Changing a minibinder against flavodoxin

The target was a flavodoxin from Alphaproteobacteria.

Target sequence: MTKVLVVYYSRTGHTRQIAEAIASACGGDLEAILEPRSRMGVFGFIRSVIESLWESVAEIAPSKKSPGDYDLVILGTPVWAGNMSSPMRAYIRRYRERLPRVAFFCSLIGANPDKALPKMAAACGKDAAATLEVRESELQAGAHTAKISDFLKSIEL

Starting minibinder sequence: FEELLRRKLRKQGFSEAEIDEFVRRFKEGAESDEKTAEFGEYLLELYARTGSTVARLAIGLFEAALKDPDGEPQEPLDAFLEGLENV

Here is the predicted structure of the unmutated complex.
Amino acid sequence: MTKVLVVYYSRTGHTRQIAEAIASACGGDLEAILEPRSRMGVFGFIRSVIESLWESVAEIAPSKKSPGDYDLVILGTPVWAGNMSSPMRAYIRRYRERLPRVAFFCSLIGANPDKALPKMAAACGKDAAATLEVRESELQAGAHTAKISDFLKSIEL
Amino acid sequence: FEELLRRKLRKQGFSEAEIDEFVRRFKEGAESDEKTAEFGEYLLELYARTGSTVARLAIGLFEAALKDPDGEPQEPLDAFLEGLENV
């Protein structure tokens, strides 16, 4: 039985909703990346913008679940300026040496091509077993459920 | 991004010292709420004095934050980058 951890960062809840659906569908454990400093409000908005532009590494709380205890870690992030979020970047840098096999998902708004997933692979130093992109419109329409099923099937879950 | 930003500021006639200050204040704006506010004030003063399009674009990020502070930054950020490319 494959032991799966779903690790995600979410500012506005879209990525969390996707992560919860993935964890439910595969029976995996769920871990939110938490920050000691709030990212909500005007200042959090501007901080998110600046950190995305410079590809900064955010301060994050220590993980409660060790990724090394799992057979597969699924990493999920919103896309900002074609990049992973700075909290997800911090997680990958902190836990890179303990990551087992990985898969990625992201949440998108707008029409711009997503380059975040290749950047996540580079940060992990390994290829993803599978990737998933879910647009906000797809999430609102409930279309993400079928995409999640296909994603999990592609990694034999 | 930093290289792109510096190039566009230089195109607008700023000295290297002025460019260094702009970049420093922008980057420092993520460090604390106080630095964020200082960056915003700097932009308003710079725009009032120079009319810089780059300063105006950065002010747009603050306008977006004020309009929907708990919203996703992706679309305002994309608009900023598109505008900067066109300077």

All structures and binding effects described here were computed, and none was measured.

The first variant, Phe26Leu, scored far below the starting design. Phe26, in the binder's second helix, had rested against the target's Ile50, Leu53 and Trp54, and without it the complex could not be modelled reliably. Leucine is also hydrophobic, but it probably could not cover this patch as a broad aromatic ring did. The starting sequence remained the working design.

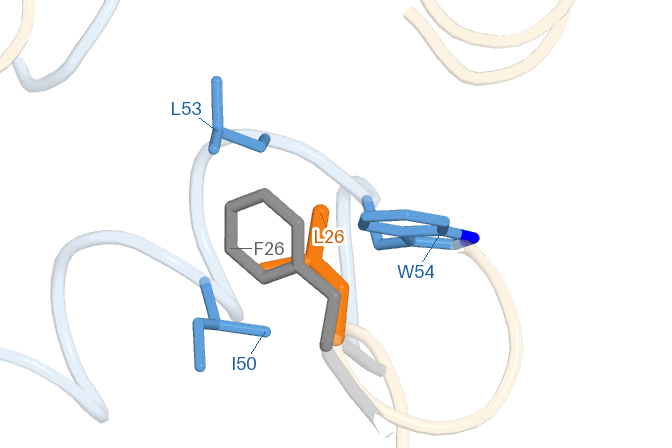
Phe26Leu beside target Ile50, Leu53 and Trp54, with the old side chain in gray, the new one in orange and the target's residues in blue. The close-ups each come from a single predicted structure, whose polar contacts are dashed; the description keeps to bonds found in a majority of the models.

Phe1Leu + Ala65Val gave a much poorer predicted binder, with no dependable placement on the target. Phe1, at the binder's N-terminus, had touched target Leu53 and Trp54, while Ala65 in the fourth helix nestled among target Val42, Phe45 and Ile46. Losing the ring or crowding the alanine's site could each have been responsible.

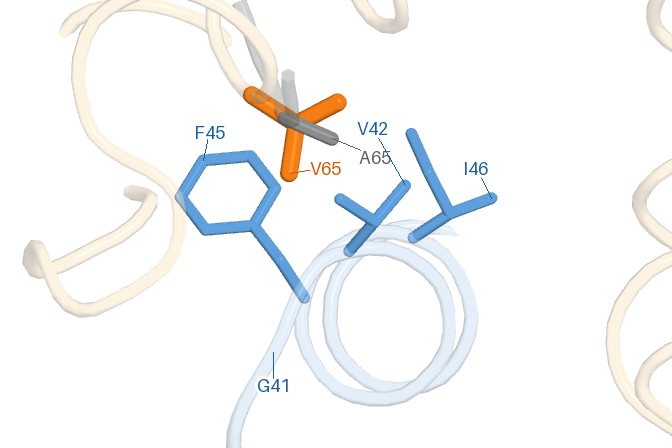
Ala65Val with target Gly41, Val42, Phe45 and Ile46.

Gly29Phe + Asp68Ile was expected to hurt binding badly. The binder's Gly29, in the second helix, had only grazed target Ile50, and its loop residue Asp68 had just reached target Phe45. Larger hydrophobic side chains might have filled those gaps, but the binding mode became uncertain, perhaps because one or both lacked room.

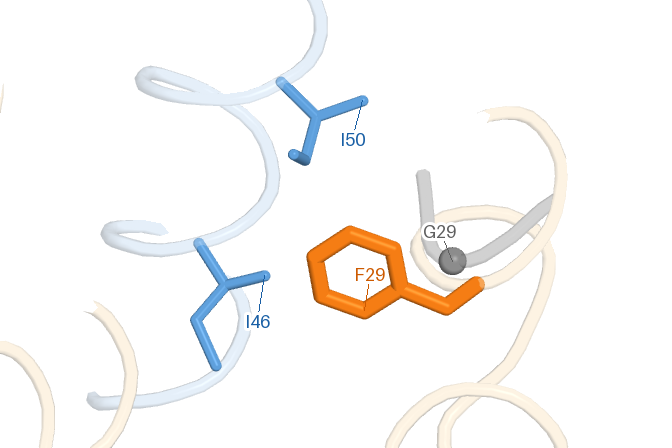
Gly29Phe near target Ile46 and Ile50.

Phe1Ile + Leu77Phe scored below the working design. Isoleucine kept position 1 against target Leu53 and Trp54. In the binder's fifth helix, Phe77 retained the leucine's contacts with target Leu53 and Ala81 but exchanged Trp80 for Val49. That exchange may have been costly, although the two changes could not be separated.

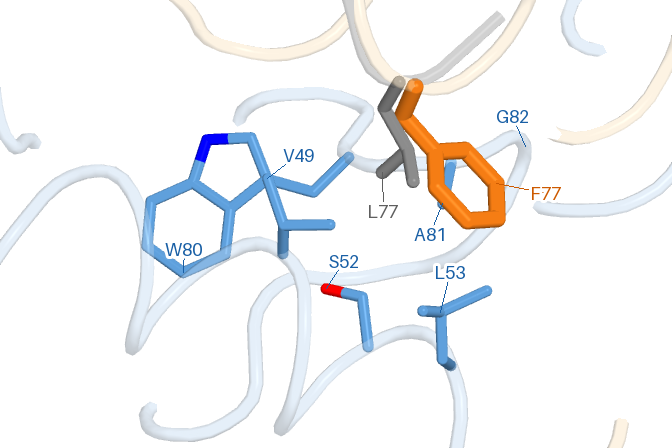
Leu77Phe among target Val49, Leu53, Trp80 and Ala81.

With Ala64Trp + Glu72His, the design scored far lower and no trustworthy complex emerged. The binder's Ala64 had lain against target Phe45, where tryptophan may have been too bulky. Glu72, in the loop before the fifth helix, had hydrogen-bonded to target Thr12 and Trp80 and touched Ile109, and histidine removed its negative charge. Either change might explain the result.

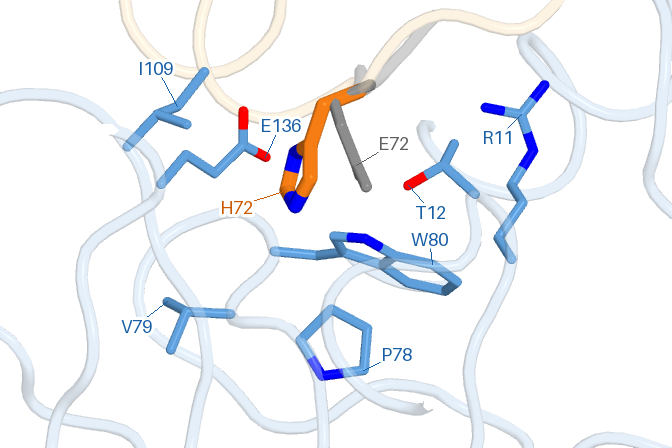
Glu72His near target Thr12, Trp80 and Ile109.

Phe62Val + Glu72Leu was also a far poorer predicted binder whose position could not be established. Phe62, in the binder's fourth helix, had leaned on target Ile46, which the much smaller valine might not reach. Leucine at position 72 had no side-chain atoms capable of the glutamate's hydrogen bonds, so both changes offered plausible causes.

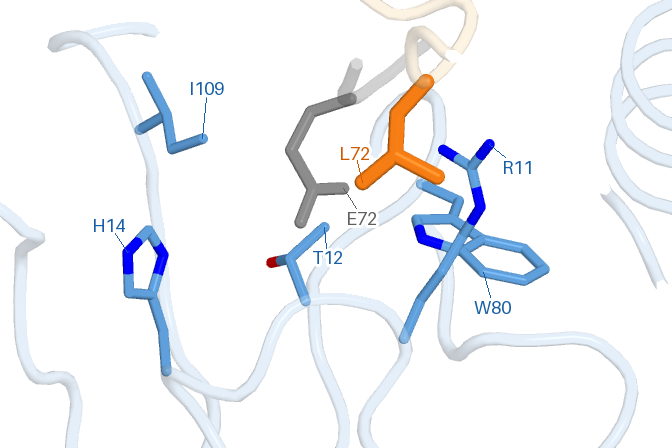
Glu72Leu near target Thr12, Trp80 and Ile109.

Glu72Arg, made alone, was expected to hurt binding. The arginine still touched target Thr12 and Ile109, and it gained a hydrogen bond to His14 and a salt bridge with Glu136. However, the hydrogen bonds to Thr12 and Trp80 disappeared. The site appeared to prefer an acidic group that could accept a bond from the tryptophan's ring NH, and attractive new contacts did not compensate.

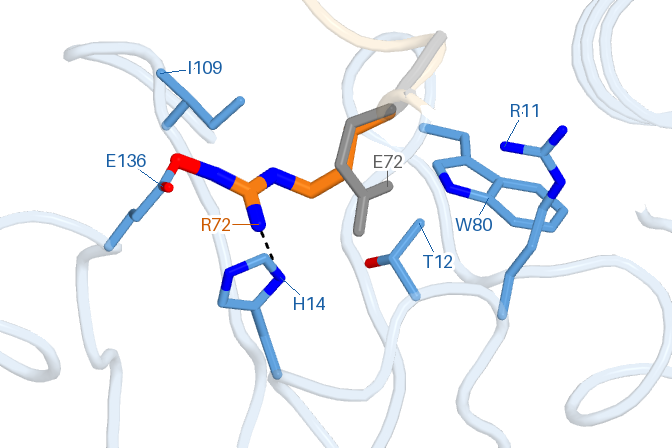
Glu72Arg with target Thr12, His14, Trp80, Ile109 and Glu136.

Ala37Ile scored about level with the working design. In the binder's third helix, the alanine had been at the limit of contact with target Phe43, and isoleucine settled against that ring. The extra hydrophobic contact brought no evident predicted benefit, and the change was not kept.

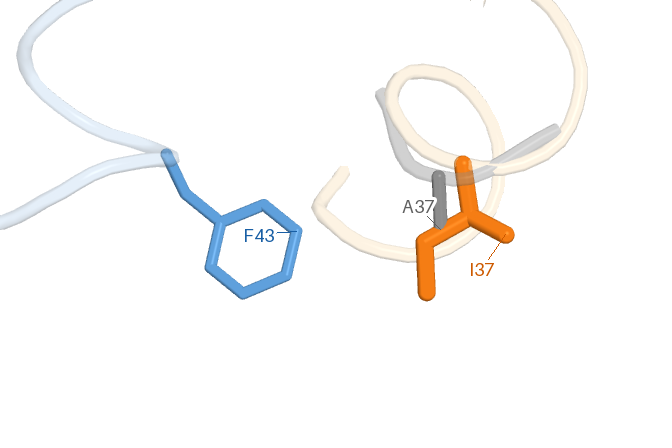
Ala37Ile beside target Phe43.

Leu61Val + Glu75Arg was neither a better nor a poorer predicted binder. Valine in the fourth helix still met target Val49, and arginine in the fifth still met target Ile109. Elsewhere, the binder's Glu2 lost its hydrogen bond to target Trp54, and its Ala64 lost touch with target Phe45. Both changes may have been tolerated, or their effects may have cancelled. The pair was set aside.

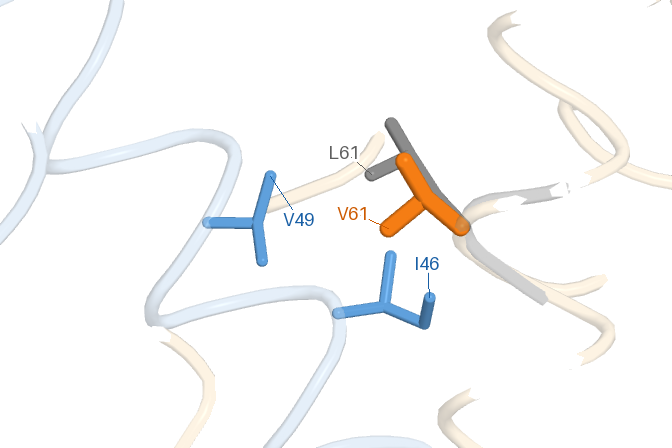
Leu61Val near target Ile46 and Val49.

Ala65Met + Leu81Ile scored far below the working design and left the arrangement of the two proteins in doubt. Methionine put a long side chain where alanine had fitted among target Val42, Phe45 and Ile46. Isoleucine altered the branching of a fifth-helix residue that had touched target Leu53. Crowding at position 65 was plausible, but was not tested in isolation.

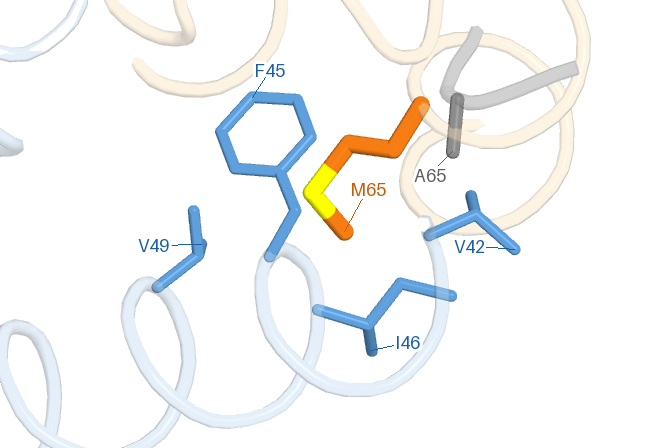
Ala65Met among target Val42, Phe45, Ile46 and Val49.

Leu61Glu made a poorer predicted binder. Glutamate preserved the contact with target Val49 but brought a charge to a nonpolar surface, where shedding water was probably costly. The binder's Glu2 traded its hydrogen bond with target Trp54 for simple contact. New contacts from binder Val23 to target Trp54 and from binder Gln74 to target Val79 did not offset the change.

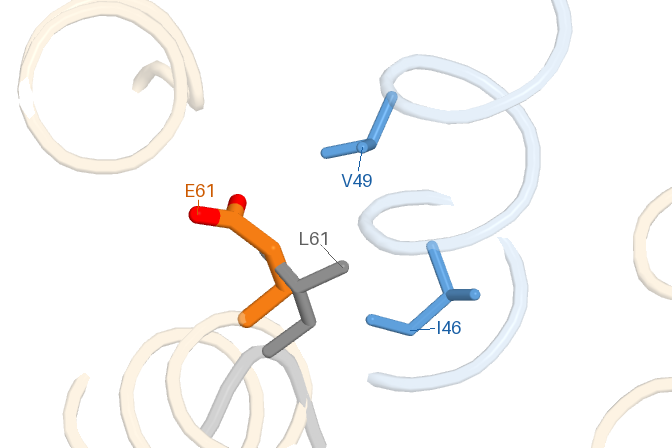
Leu61Glu near target Ile46 and Val49.

Leu61Asp was expected to hurt binding severely, and it yielded no reliable complex. Aspartate carries the same charge as glutamate with one less methylene group, leaving less nonpolar surface to offer target Val49, and it is less comfortable in a helix. With valine apparently tolerated and both acids penalized, position 61 seemed to need a hydrophobic side chain.

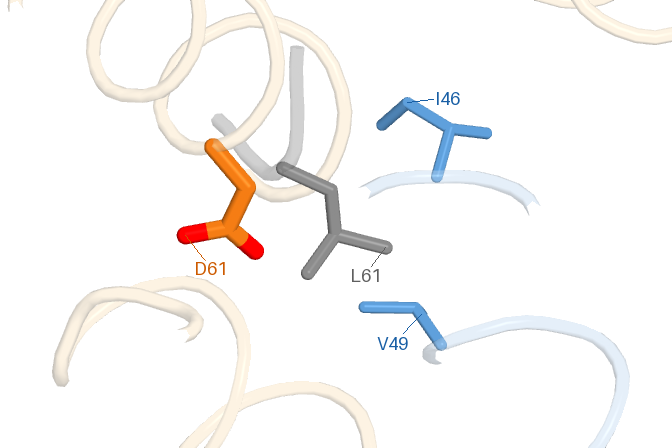
Leu61Asp, laid onto the earlier design's pose, near target Ile46 and Val49.

Glu72Asp scored above the working design and replaced it. The shorter acid kept the hydrogen bond to target Trp80 and the contact with Ile109 while letting go of Thr12, and the binder's Leu81 gained a contact with target Ala81. The Thr12 bond was therefore dispensable. Aspartate may have held the useful negative charge in place with less flexibility, unlike histidine, leucine and arginine, which had all removed it.

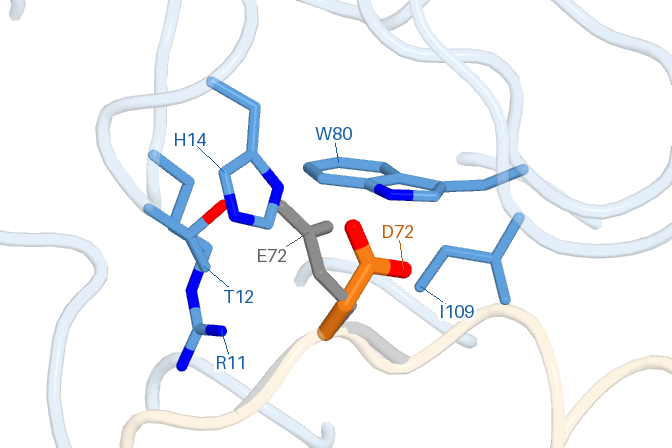
Glu72Asp with target Thr12, Trp80 and Ile109.

Pro69Gln was a poorer predicted binder than the new working design. This binder loop position kept its backbone hydrogen bond to target Arg11 and its contacts with Gly41 and Val42. The binder's Gln74 even gained hydrogen bonds to the backbone of target Val79 and Gly110. The contacts did not explain the decline, although proline's rigidity may have helped shape the loop.

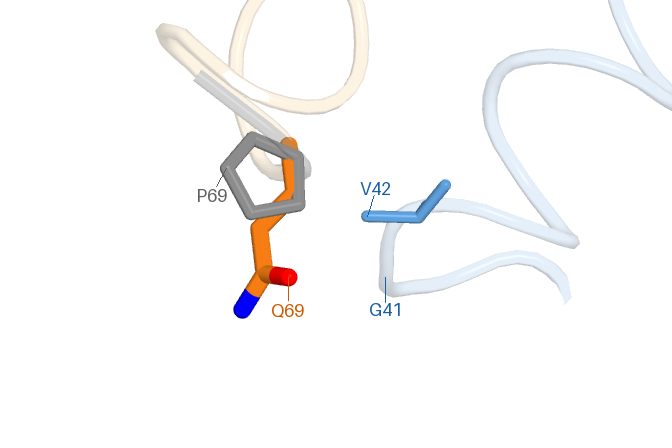
Pro69Gln beside target Gly41 and Val42.

Phe1Tyr + Glu75Arg was expected to help binding, and both changes joined Asp72 in the working design. Tyrosine kept an aromatic ring against target Leu53, gave up Trp54, and reached Ala81, forming a hydrogen bond to its backbone. Arg75 touched target Ile109 just as glutamate had. The new bond was an appealing explanation, especially as Arg75 had already appeared in a neutral pair, but neither change was tested alone.

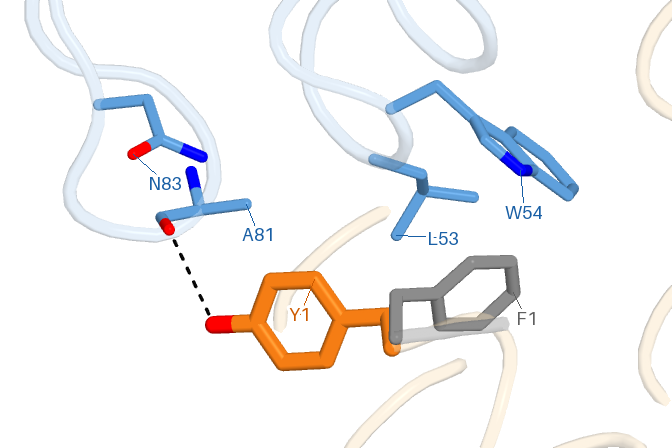
Phe1Tyr with target Leu53, Trp54 and Ala81.

Lys27Ser scored much the same as the working design and was not carried forward. Both the long lysine and the short serine in the binder's second helix touched target Trp54. Neither length nor positive charge seemed to matter much here, in contrast to the sensitivity of the neighboring Phe26.

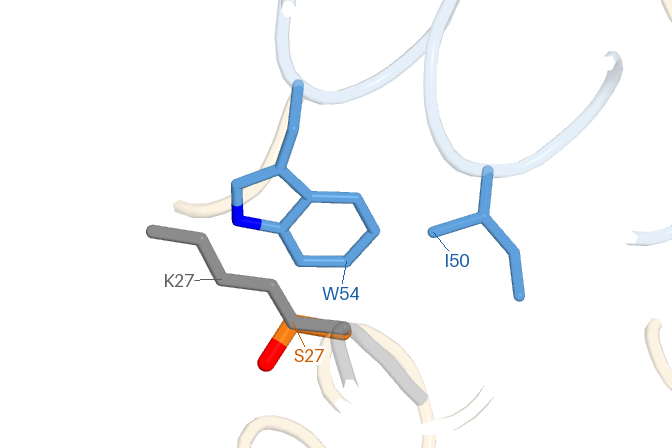
Lys27Ser near target Ile50 and Trp54.

Ala65Asn produced a far poorer predicted binder that could not be placed on the target with any certainty. This time position 65 changed alone. A larger, polar amide was probably ill suited to the snug hydrophobic space among target Val42, Phe45 and Ile46. The earlier pairs containing valine or methionine here were consistent with a site that had little room beyond alanine's methyl group.

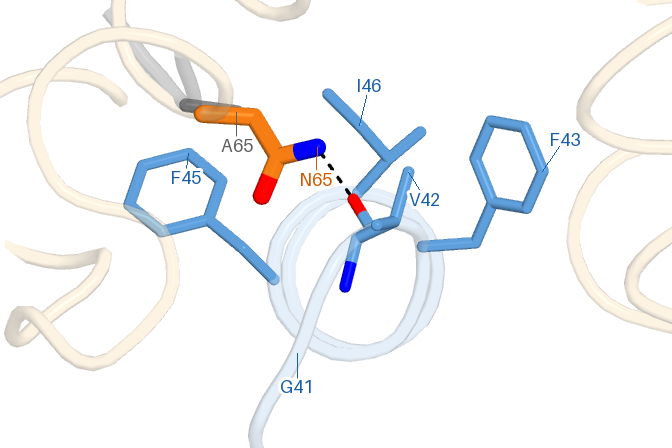
Ala65Asn among target Val42, Phe45 and Ile46.

Gln74Glu scored above the working design and was kept. Near the start of the binder's fifth helix, glutamine had touched target Ile109 and hydrogen-bonded to its backbone. Glutamate retained both interactions and added a contact with target Leu108 and a hydrogen bond to the backbone of Gly110. A carboxylate can accept bonds from successive backbone NH groups, which probably suited this target loop.

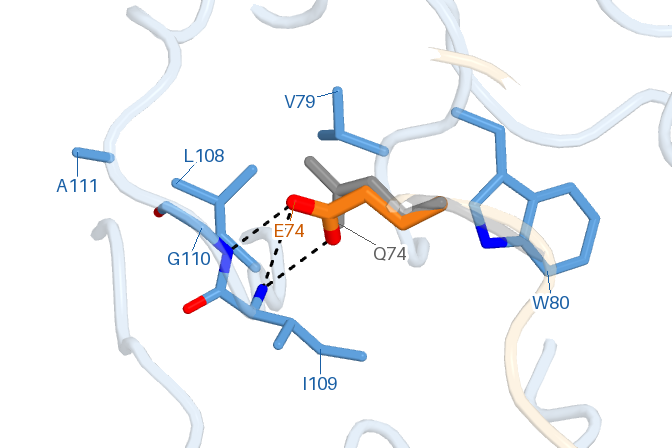
Gln74Glu with target Leu108, Ile109 and Gly110.

The best design overall carried Phe1Tyr + Glu72Asp + Gln74Glu + Glu75Arg. It scored far above the starting design, and its interface was predicted with confidence.

Final minibinder sequence: YEELLRRKLRKQGFSEAEIDEFVRRFKEGAESDEKTAEFGEYLLELYARTGSTVARLAIGLFEAALKDPDGDPERPLDAFLEGLENV

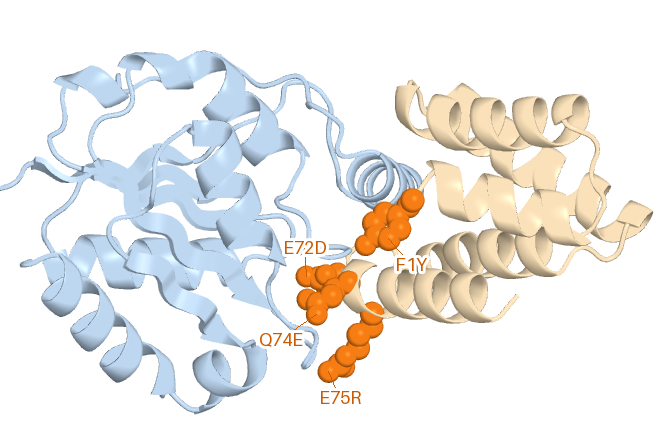
The whole final complex, with the target in pale blue, the binder in pale orange and the side chains that differ from the start as orange spheres.

The predictions favored a binder that closely covered the target's hydrophobic helical surface from Val42 to Trp54. They supported an aromatic ring at binder position 26 against target Ile50, Leu53 and Trp54, a small alanine at 65 among target Val42, Phe45 and Ile46, and a nonpolar side chain at 61 against target Val49. Binder Phe62, Ala64, Leu77 and Leu81 also lined this surface, although they were changed only in pairs and their individual importance remained uncertain.

At the neighboring target loops, the predictions favored acids: a short aspartate at binder position 72 to bond with target Trp80, and glutamate at 74 for the backbone of target Ile109 and Gly110. Proline was preferred to glutamine at 69. Tyrosine at 1, bonding to the backbone of target Ala81, was favored in combination with arginine at 75, while the changes tried at 27 and 37 made little difference.

The predictions argued against shrinking Phe26, enlarging Ala65, putting an acid at 61 or reversing the charge at 72. Extra bulk or extra contacts were not enough in themselves, and the modelled gains came from conservative changes that left the hydrophobic center of the interface intact.